Helical minibinder mutations against a CheW-like domain

The chemical problem at this site is to cover a hydrophobic surface that has polar groups running through and around it. The target, a CheW-like domain-containing protein from Scleroderma citrinum Foug A, presents strands and loops rich in isoleucine, valine and proline, mixed with acidic side chains and backbone groups available for hydrogen bonding. The binder has 64 residues and meets this surface with two helices.

Target sequence: MLPYAFEAPIFSAIFPKDDHVVTVNGRGQLIVIKRIPDIMPPIFRFQGIGPIGIERFEISIVIDGKRLNVIARGDEVVAIPGLPPQPFHIPYHKERKAYSIEEPSFRPISLWGVKHGEIFIETNPGVIFPPEQLFRLGGHEN

Starting binder: MSEAEEEIEELIREFRALLKELREEARRNGSSPGFRAYVRNKISQFYFRLSELLDRQEEEERRQ

Predicted complex (target, then binder):
């Protein structure tokens, strides 16, 4: 169970090791790149919202002294100055030992998915979650 | 070697040197919450800059 507020790196679950990190590129888009082995991964803040146990969080990252909110904009996930926070539902998937990062939605699940090293908003009917739609949060998988 | 590739190698070299200094500082004086926040910010800056250089490297290769 995730703490109500915490900080962690985000790793793509496509790879079994925590060696592919989520970061923000120069256009403000969230992407996945291979980490440099002796350098700590980037750290995101997860701020719980609503009742404890709902697993809803606002996500942010500090770049150049500015806290940027991570939000879904169209089919991209971005961290750009001046954008208001967005809640994400972050449920744990026991069979995959990883999390999905989902827009709170009422239809086919809308969630983060990795395609060609970029993170997009994709849909999932909610039965099987491929590794491309799953993430590990450092220090919170065991 | 392209100009972007040289900048990437220099960025990594400089950041490794910075981390070595920060590890020594932590060993001597401990790791306060403010120090850890400073280190986290430096790591975010590094990856942000690295991603910019990787994009530039790709663009340089496309113009070949």
């Amino acid at each position: 169970m995730l703490p109500y507020a915490f900080e962690a790196p985000i790793f793509s679950a496509i790879f079994p090791k925590d060696d592919h990190v989520v970061t923000v590129n120069g256009r403000g888009q969230l992407i996945v790149i291979k980490r440099i082995p002796d350098i700590m991964p980037p750290i995101f803040r997860f701020q719980g919202i609503g009742p404890i146990g709902i697993e809803r969080f606002e996500i942010s990252i500090v770049i150049d002294g500015k806290r940027l909110n991570v939000i879904a904009r169209g089919d991209e996930v971005v961290a750009i100055p001046g954008l208001p926070p967005q809640p994400f539902h972050i449920p744990y998937h026991k069979e995959r030992k990883a999390y999905s990062i989902e827009e709170p939605s009422f239809r086919p699940i809308s969630l983060w998915g990795v395609k060609h090293g970029e993170i997009f908003i994709e849909t999932n009917p909610g039965v099987i979650f491929p590794p491309e739609q799953l993430f590990r949060l450092g220090g919170h998988e065991n | 070697m392209s100009e972007a590739e040289e900048e990437i190698e220099e960025l990594i070299r400089e950041f490794r040197a910075l981390l070595k200094e920060l590890r020594e500082e932590a060993r001597r004086n401990g790791s306060s919450p403010g120090f850890r926040a400073y280190v986290r910010n430096k790591i975010s800056q590094f990856y942000f800059r690295l991603s910019e250089l990787l994009d530039r490297q790709e663009e340089e290769e496309r113009r070949q």

Every structure and outcome here is a computed prediction, not a laboratory measurement. Each round mutates the best design so far, called the parent, and is compared with it. All mutations are in the binder.

Round 1. The variant with Ile12 to Met, Phe46 to Leu and Glu52 to His is predicted to bind less avidly than the parent. It has no reliable pose, so its contacts are unknown. In the parent, binder Ile12 grazes target Ile36, Phe46 covers target Ile36 and Ile39, and Glu52 rests on target Gly26. Leucine may cover that isoleucine pair less well, but the effects cannot be separated.

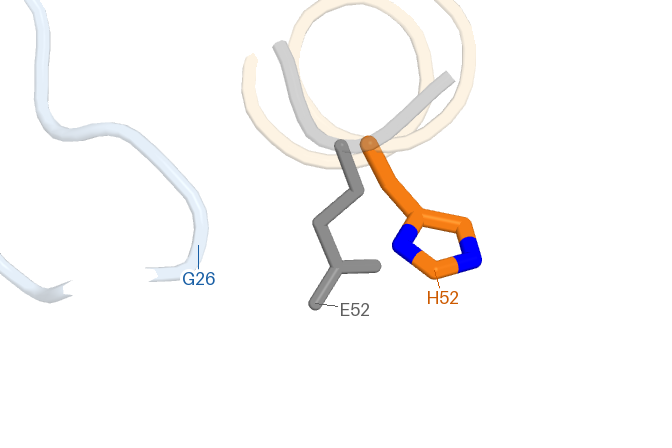
Glu52 to His near target Gly26, overlaid on the parent's pose, with the old side chain gray, the new one orange and target residues blue. These views use one predicted model apiece and draw its polar contacts as dashes; the text follows the consensus of the predictions, so the two can differ.

Round 2. Asn41 to Gly, Ile43 to Leu and Phe48 to Asn are thought to leave the binder less able to bind, again without a dependable pose. In the parent's second helix, Asn41 skims target residues 62 to 65, Ile43 meets target Met40, and Phe48 spans target Val24, Asn25, Gly26 and Ile63. A polar amide may suit that partly hydrophobic patch poorly, and glycine may loosen the helix.

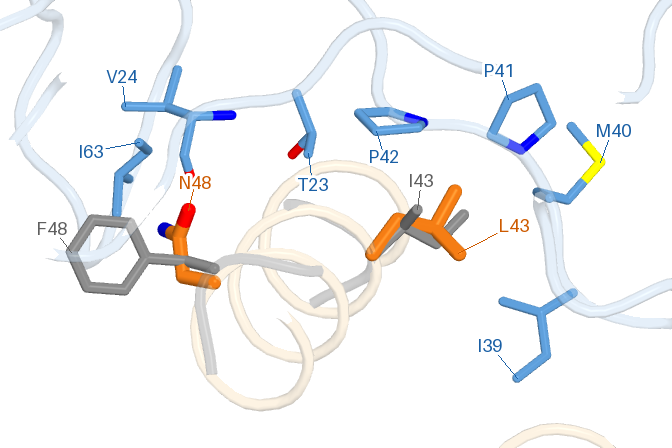
Phe48 to Asn and Ile43 to Leu, overlaid on the parent's pose near target Val24, Met40 and Ile63.

Round 3. With Gln45 to Ile, Phe48 to Leu and Asp55 to Lys, the binder is expected to gain a great deal of affinity. Binder position 45 gives up its hydrogen bond to target Asp64 but still lies against it. Leu48 keeps only target Asn25 and Gly26, and Lys55 loses the aspartate's salt bridge to target Arg27. Binder Tyr47 newly reaches target Thr23. These mostly reduced contacts do not explain the gain, though a smaller residue 48 may let the helix seat better. This variant becomes the parent.

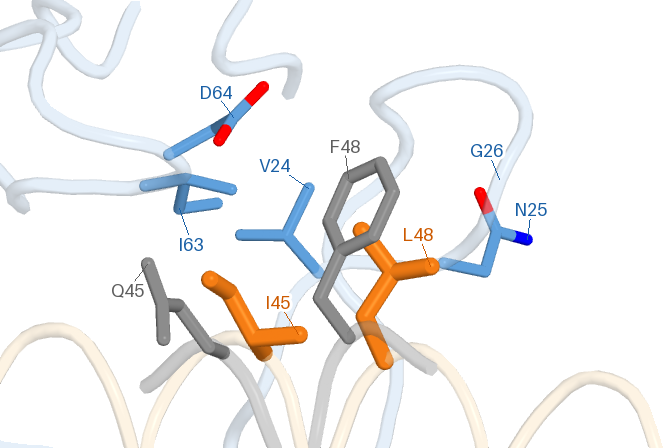
Phe48 to Leu and Gln45 to Ile beside target Val24, Asn25, Gly26, Ile63 and Asp64.

Round 4. Phe15 to Met with Ile45 to Gly is predicted to be favorable for binding. On the binder's first helix, Met15 takes over the ring's contact with target Ile39, while Gly45 has no lasting contact. Removing a hydrophobic group from beside the charged target Asp64 may help, as may methionine's flexibility. Both mutations are carried forward.

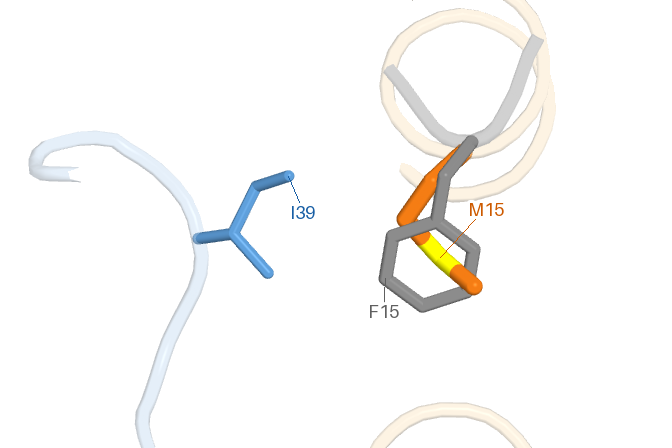
Phe15 to Met beside target Ile39.

Round 5. After Leu22 to Phe, Ile43 to Met and Ser51 to Ala, the binder is expected to show a large loss in affinity. Binder position 22 makes no stable target contact either way, and Met43 still meets target Met40. Ala51 settles on target Asn25, where serine brushed target residues 24 to 26, Ile31 and Ile33. Such modest changes leave the loss unexplained. The parent stays.

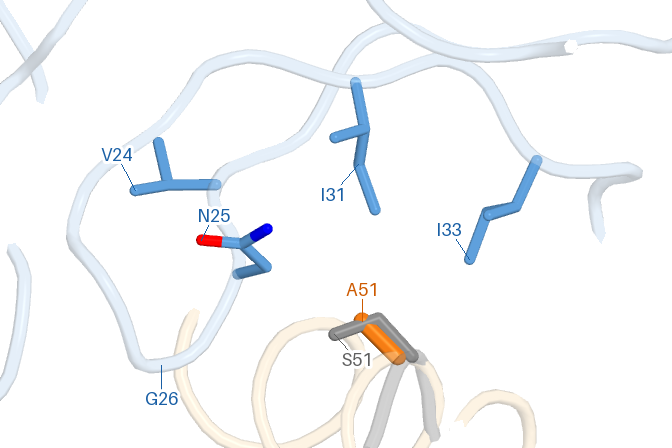
Ser51 to Ala among target Val24, Asn25, Gly26, Ile31 and Ile33.

Round 6. The variant with Phe46 to Leu, Tyr47 to Leu and Ser51 to Thr is likely to bind far less avidly, and it cannot be placed with confidence. In the parent, binder Tyr47 sits among target Val21, Thr23, Ile33, Arg35, Ile39, Pro41 and Pro42, and hydrogen bonds to the backbone of target Ile36 and Ile39. Leucine offers neither the broad ring nor the hydroxyl. This is a plausible cause, although the smaller residue 46 and the newly branched residue 51 could contribute.

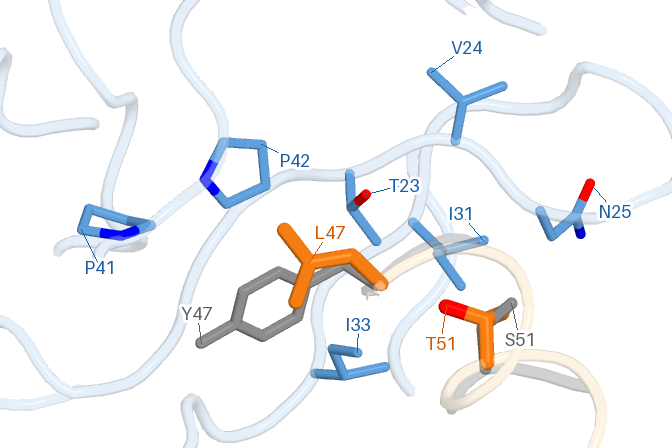
Tyr47 to Leu and Ser51 to Thr, overlaid on the parent's pose near target Thr23, Asn25, Ile33 and Pro42.

Round 7. Arg40 to Asn, Tyr47 to Val and Leu50 to Lys are thought to leave the binder much less able to bind. No trustworthy pose emerges. In the parent, binder Arg40 pairs with target Glu7 and touches target Ile43, while Leu50 covers target Ile33 and Ile36. Valine probably leaves much of the tyrosine pocket empty, and lysine would bring a charge to the isoleucines.

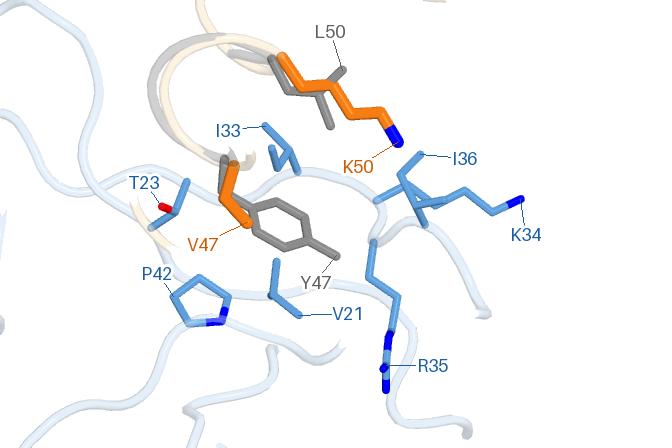
Tyr47 to Val and Leu50 to Lys, overlaid on the parent's pose near target Val21, Ile33, Arg35 and Ile36.

Round 8. With Asn41 to Ser, Ser44 to Ala and Leu48 to Val, the binder is predicted to gain affinity. Binder Ser41 keeps the hydrogen bonds to the backbone of target Asp64 and Gly65, and adds one from its own backbone to that of Asp64. Ala44 trades a hydrogen bond to the target Val62 backbone for packing against target Ile61 and Ile63. Val48 shifts from target Asn25 and Gly26 to Val24 and Ile63. Smaller side chains seem to let the helix approach these strands closely. The three pass together into the new parent.

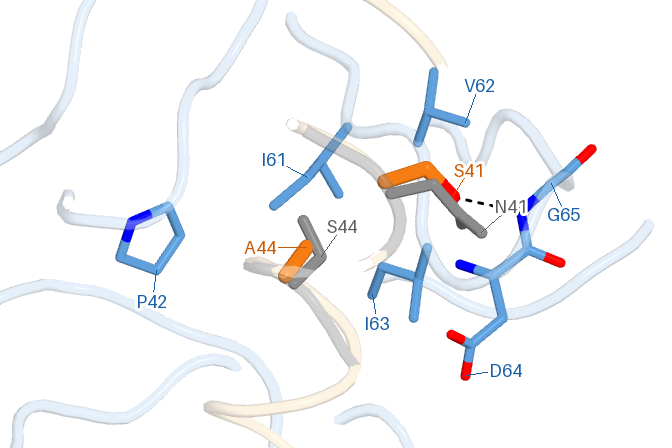
Asn41 to Ser and Ser44 to Ala along target Ile61, Val62, Ile63, Asp64 and Gly65.

Round 9. Leu19 to Ile with Leu50 to Glu is modelled as strongly unfavorable for binding. Binder Ile19 still meets target Ile39, but Glu50 keeps only target Ile36 and loses Ile33. Binder Arg16 loses its salt bridge to target Asp38, and Tyr47 its hydrogen bond to the target Ile39 backbone. A new salt bridge from binder Lys42 to target Asp64 does not compensate. A carboxylate on a hydrophobic patch is the likelier cause.

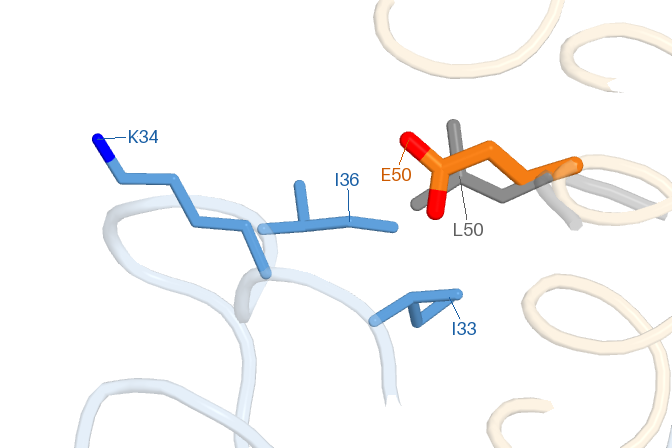
Leu50 to Glu beside target Ile33, Lys34 and Ile36.

Round 10. After Met15 to Leu, Leu50 to Tyr and Leu54 to Met, the predicted affinity is about level with the parent's. Each new residue keeps its predecessor's target partners: Ile39 for Leu15, Ile33 and Ile36 for Tyr50, and Ile33 for Met54. Binder Phe46 loses its hold on target Ile36 and Ile39, while Arg16 gains a hydrogen bond to the target Pro37 backbone. These positions appear to accept other large, mainly nonpolar side chains. The parent is retained.

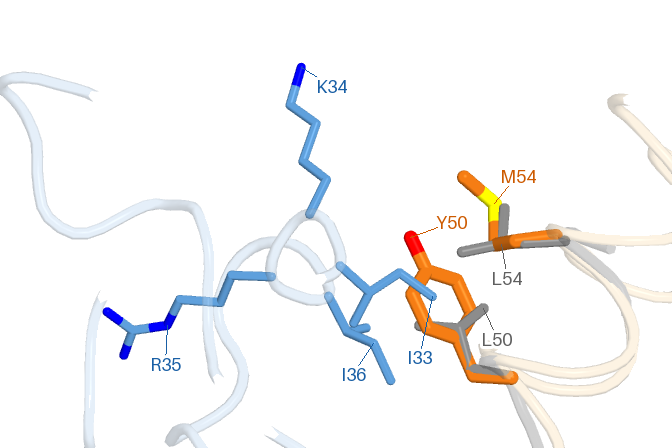
Leu50 to Tyr and Leu54 to Met beside target Ile33, Lys34, Arg35 and Ile36.

Round 11. The variant with Ser41 to Ala, Tyr47 to Gln and Leu50 to Phe is expected to bind far less avidly, and its pose is uncertain. Alanine removes the hydroxyl beside target Asp64 and Gly65. Glutamine can hydrogen bond, but lacks a ring to fill the pocket by target Pro41 and Pro42. Since round 10 tolerates an aromatic at binder position 50, suspicion falls mainly on the other two mutations.

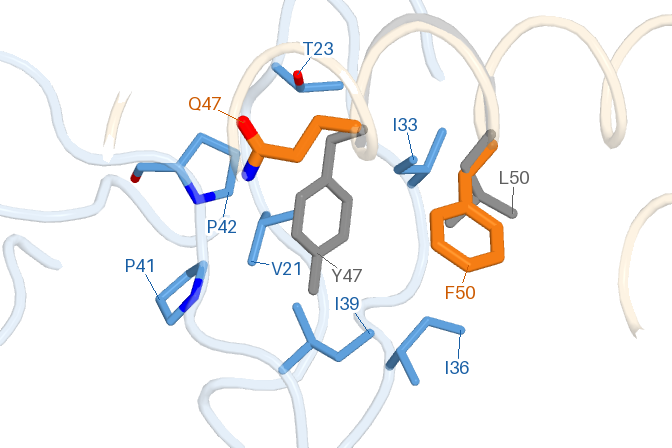
Tyr47 to Gln and Leu50 to Phe, overlaid on the parent's pose near target Val21, Ile33, Ile36 and Pro42.

Round 12. Ile43 to Met, Arg49 to Glu and Leu50 to Val are predicted to leave the binder much less able to bind. Binder Met43 stays on target Met40, but the shorter Val50 no longer reaches target Ile33. Glu49 forfeits the salt bridge to target Asp64 and may be repelled by it. The pairing of binder Arg16 with target Asp38 also breaks. Met43 appears in round 5 as well, so it is a suspect despite its preserved contact.

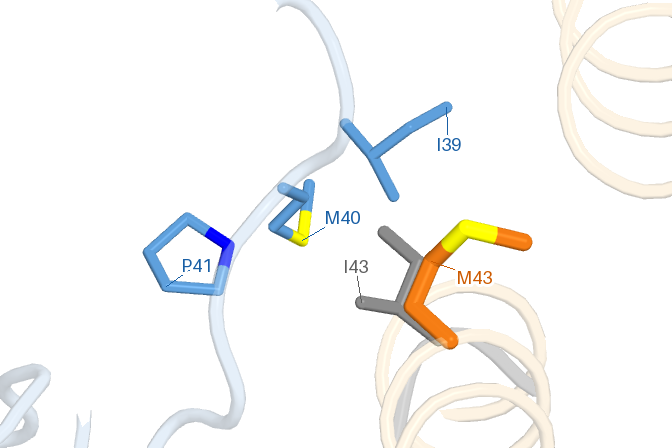
Ile43 to Met beside target Ile39, Met40 and Pro41.

Round 13. With Leu19 to Thr and Arg40 to Tyr, the binder is expected to lose much of its affinity. Binder Thr19 only grazes target Asp38, Ile39 and Met40, where leucine sat firmly on Ile39. Tyr40 lies against target Glu7, Met40 and Ile43 without a salt bridge. Binder Phe46 also slips off target Ile36 and Ile39, so weaker coverage of that loop may be responsible.

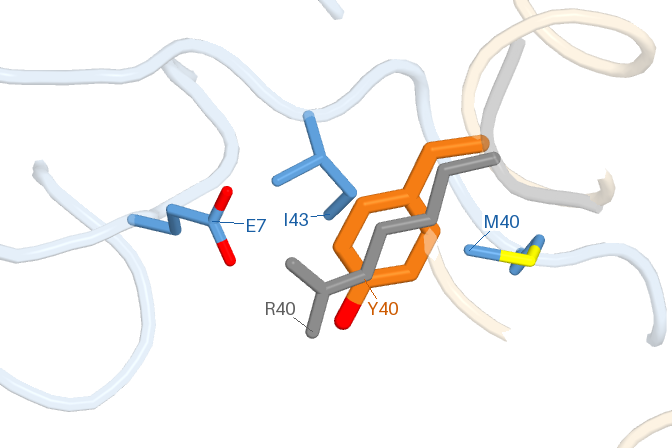
Arg40 to Tyr beside target Glu7, Met40 and Ile43.

Round 14. Arg16 to Pro, Ile43 to Tyr and Ala44 to Met are together predicted to be very unfavorable, with no credible pose. Proline removes the charge that pairs with target Asp38 and probably distorts the binder's first helix. Tyrosine adds bulk by target Met40, and methionine may crowd the space that alanine fills against target Ile61 and Ile63. Any of these could suffice.

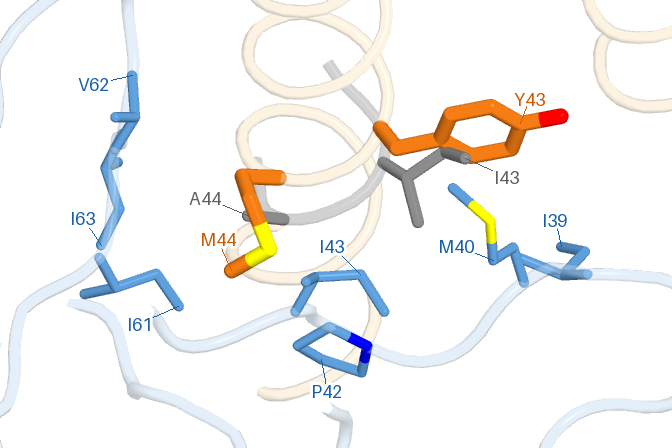
Ala44 to Met and Ile43 to Tyr, overlaid on the parent's pose near target Met40, Pro42, Ile61 and Ile63.

Round 15. After Arg40 to Asn and Arg49 to Gln, the binder is expected to roughly match the parent's affinity. Binder Asn40 still touches target Ile43, Gln49 has no persistent contact, and the salt bridges to target Glu7 and Asp64 are both gone. Those ion pairs apparently add little, perhaps because water competes for them. This also points to positions 47 and 50 as the trouble in round 7. The parent stays.

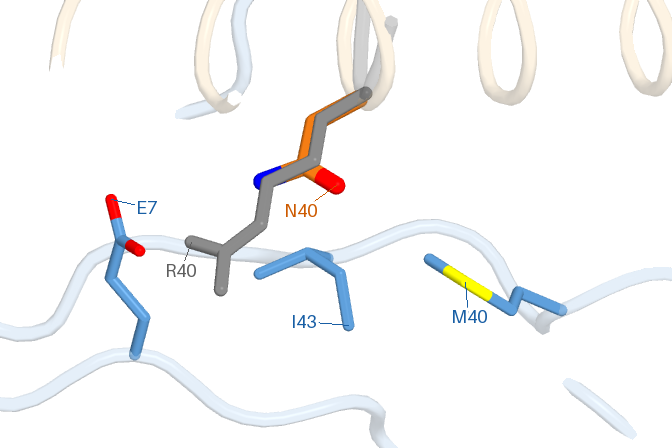
Arg40 to Asn beside target Glu7, Met40 and Ile43.

Round 16. The variant with Lys42 to Tyr, Tyr47 to Glu and Val48 to Trp is likely to bind far less avidly. It yields no reliable pose. Binder Lys42 only skims target Asp64 in the parent, so the other changes look more consequential. Glutamate would bury a charge in the tyrosine pocket, and tryptophan probably overfills the space by target Val24 and Ile63.

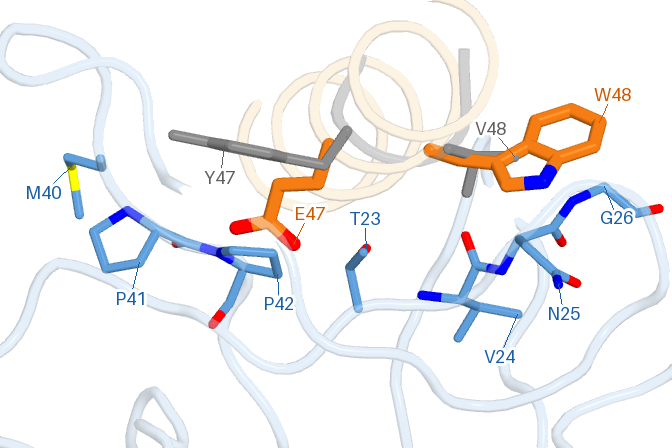
Tyr47 to Glu and Val48 to Trp, overlaid on the parent's pose near target Thr23, Val24, Pro41 and Pro42.

Round 17. Arg40 to Trp and Val48 to Glu are thought to leave the binder much less able to bind. Binder Trp40 touches target Glu7 and Ile43 without an ion pair. Glu48 leaves target Val24 and Ile63 for Asn25 and Gly26, bringing its negative charge near target Asp64. Binder Ser41 loses its backbone-to-backbone hydrogen bond, Ala44 loses target Ile63, and Leu54 loses target Ile33. Repulsion may displace the helix, though the bulky Trp40 could share the blame.

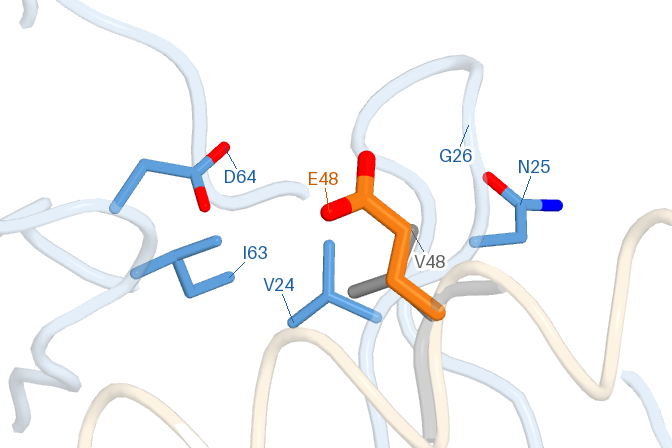
Val48 to Glu beside target Val24, Asn25, Gly26, Ile63 and Asp64.

The best design is the round 8 variant, which has a confidently modelled interface and is predicted to bind far better than the start. It carries Met15, Ser41, Ala44, Gly45, Val48 and Lys55.

Final binder: MSEAEEEIEELIREMRALLKELREEARRNGSSPGFRAYVRSKIAGFYVRLSELLKRQEEEERRQ

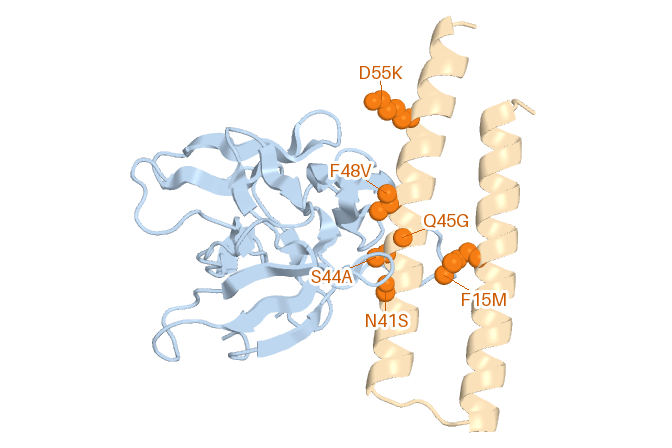
The whole final complex, with the target pale blue, the binder pale orange and the side chains that differ from the start as orange spheres.

The predictions favor a binder built around Tyr47, which combines a ring for the hydrophobic pocket with hydrogen bonding to the target loop backbone. Every variant replacing it fares far worse, although each carries other mutations too. Around it, they favor hydrophobic cover for target Ile33, Ile36, Ile39 and Met40, supplied by binder Ile12, Met15, Leu19, Ile43, Phe46, Leu50 and Leu54. Positions 15, 50 and 54 show some latitude, while no variant altering 19, 43 or 46 matches its parent.

Facing target Val24 and residues 61 to 65, the predictions favor small side chains: serine at binder position 41 for hydrogen bonding, alanine at 44, glycine at 45 and valine at 48. The salt bridges from binder Arg40 and Arg49 appear dispensable, whereas the one from Arg16 to target Asp38 is absent in several weaker variants and is prudent to keep. The changes to avoid, all inferred from combined mutations, are charged or short side chains at binder position 50, acids at 48 or 49 near target Asp64, large aromatics at 40, added bulk at 44 or 48, and proline within a helix.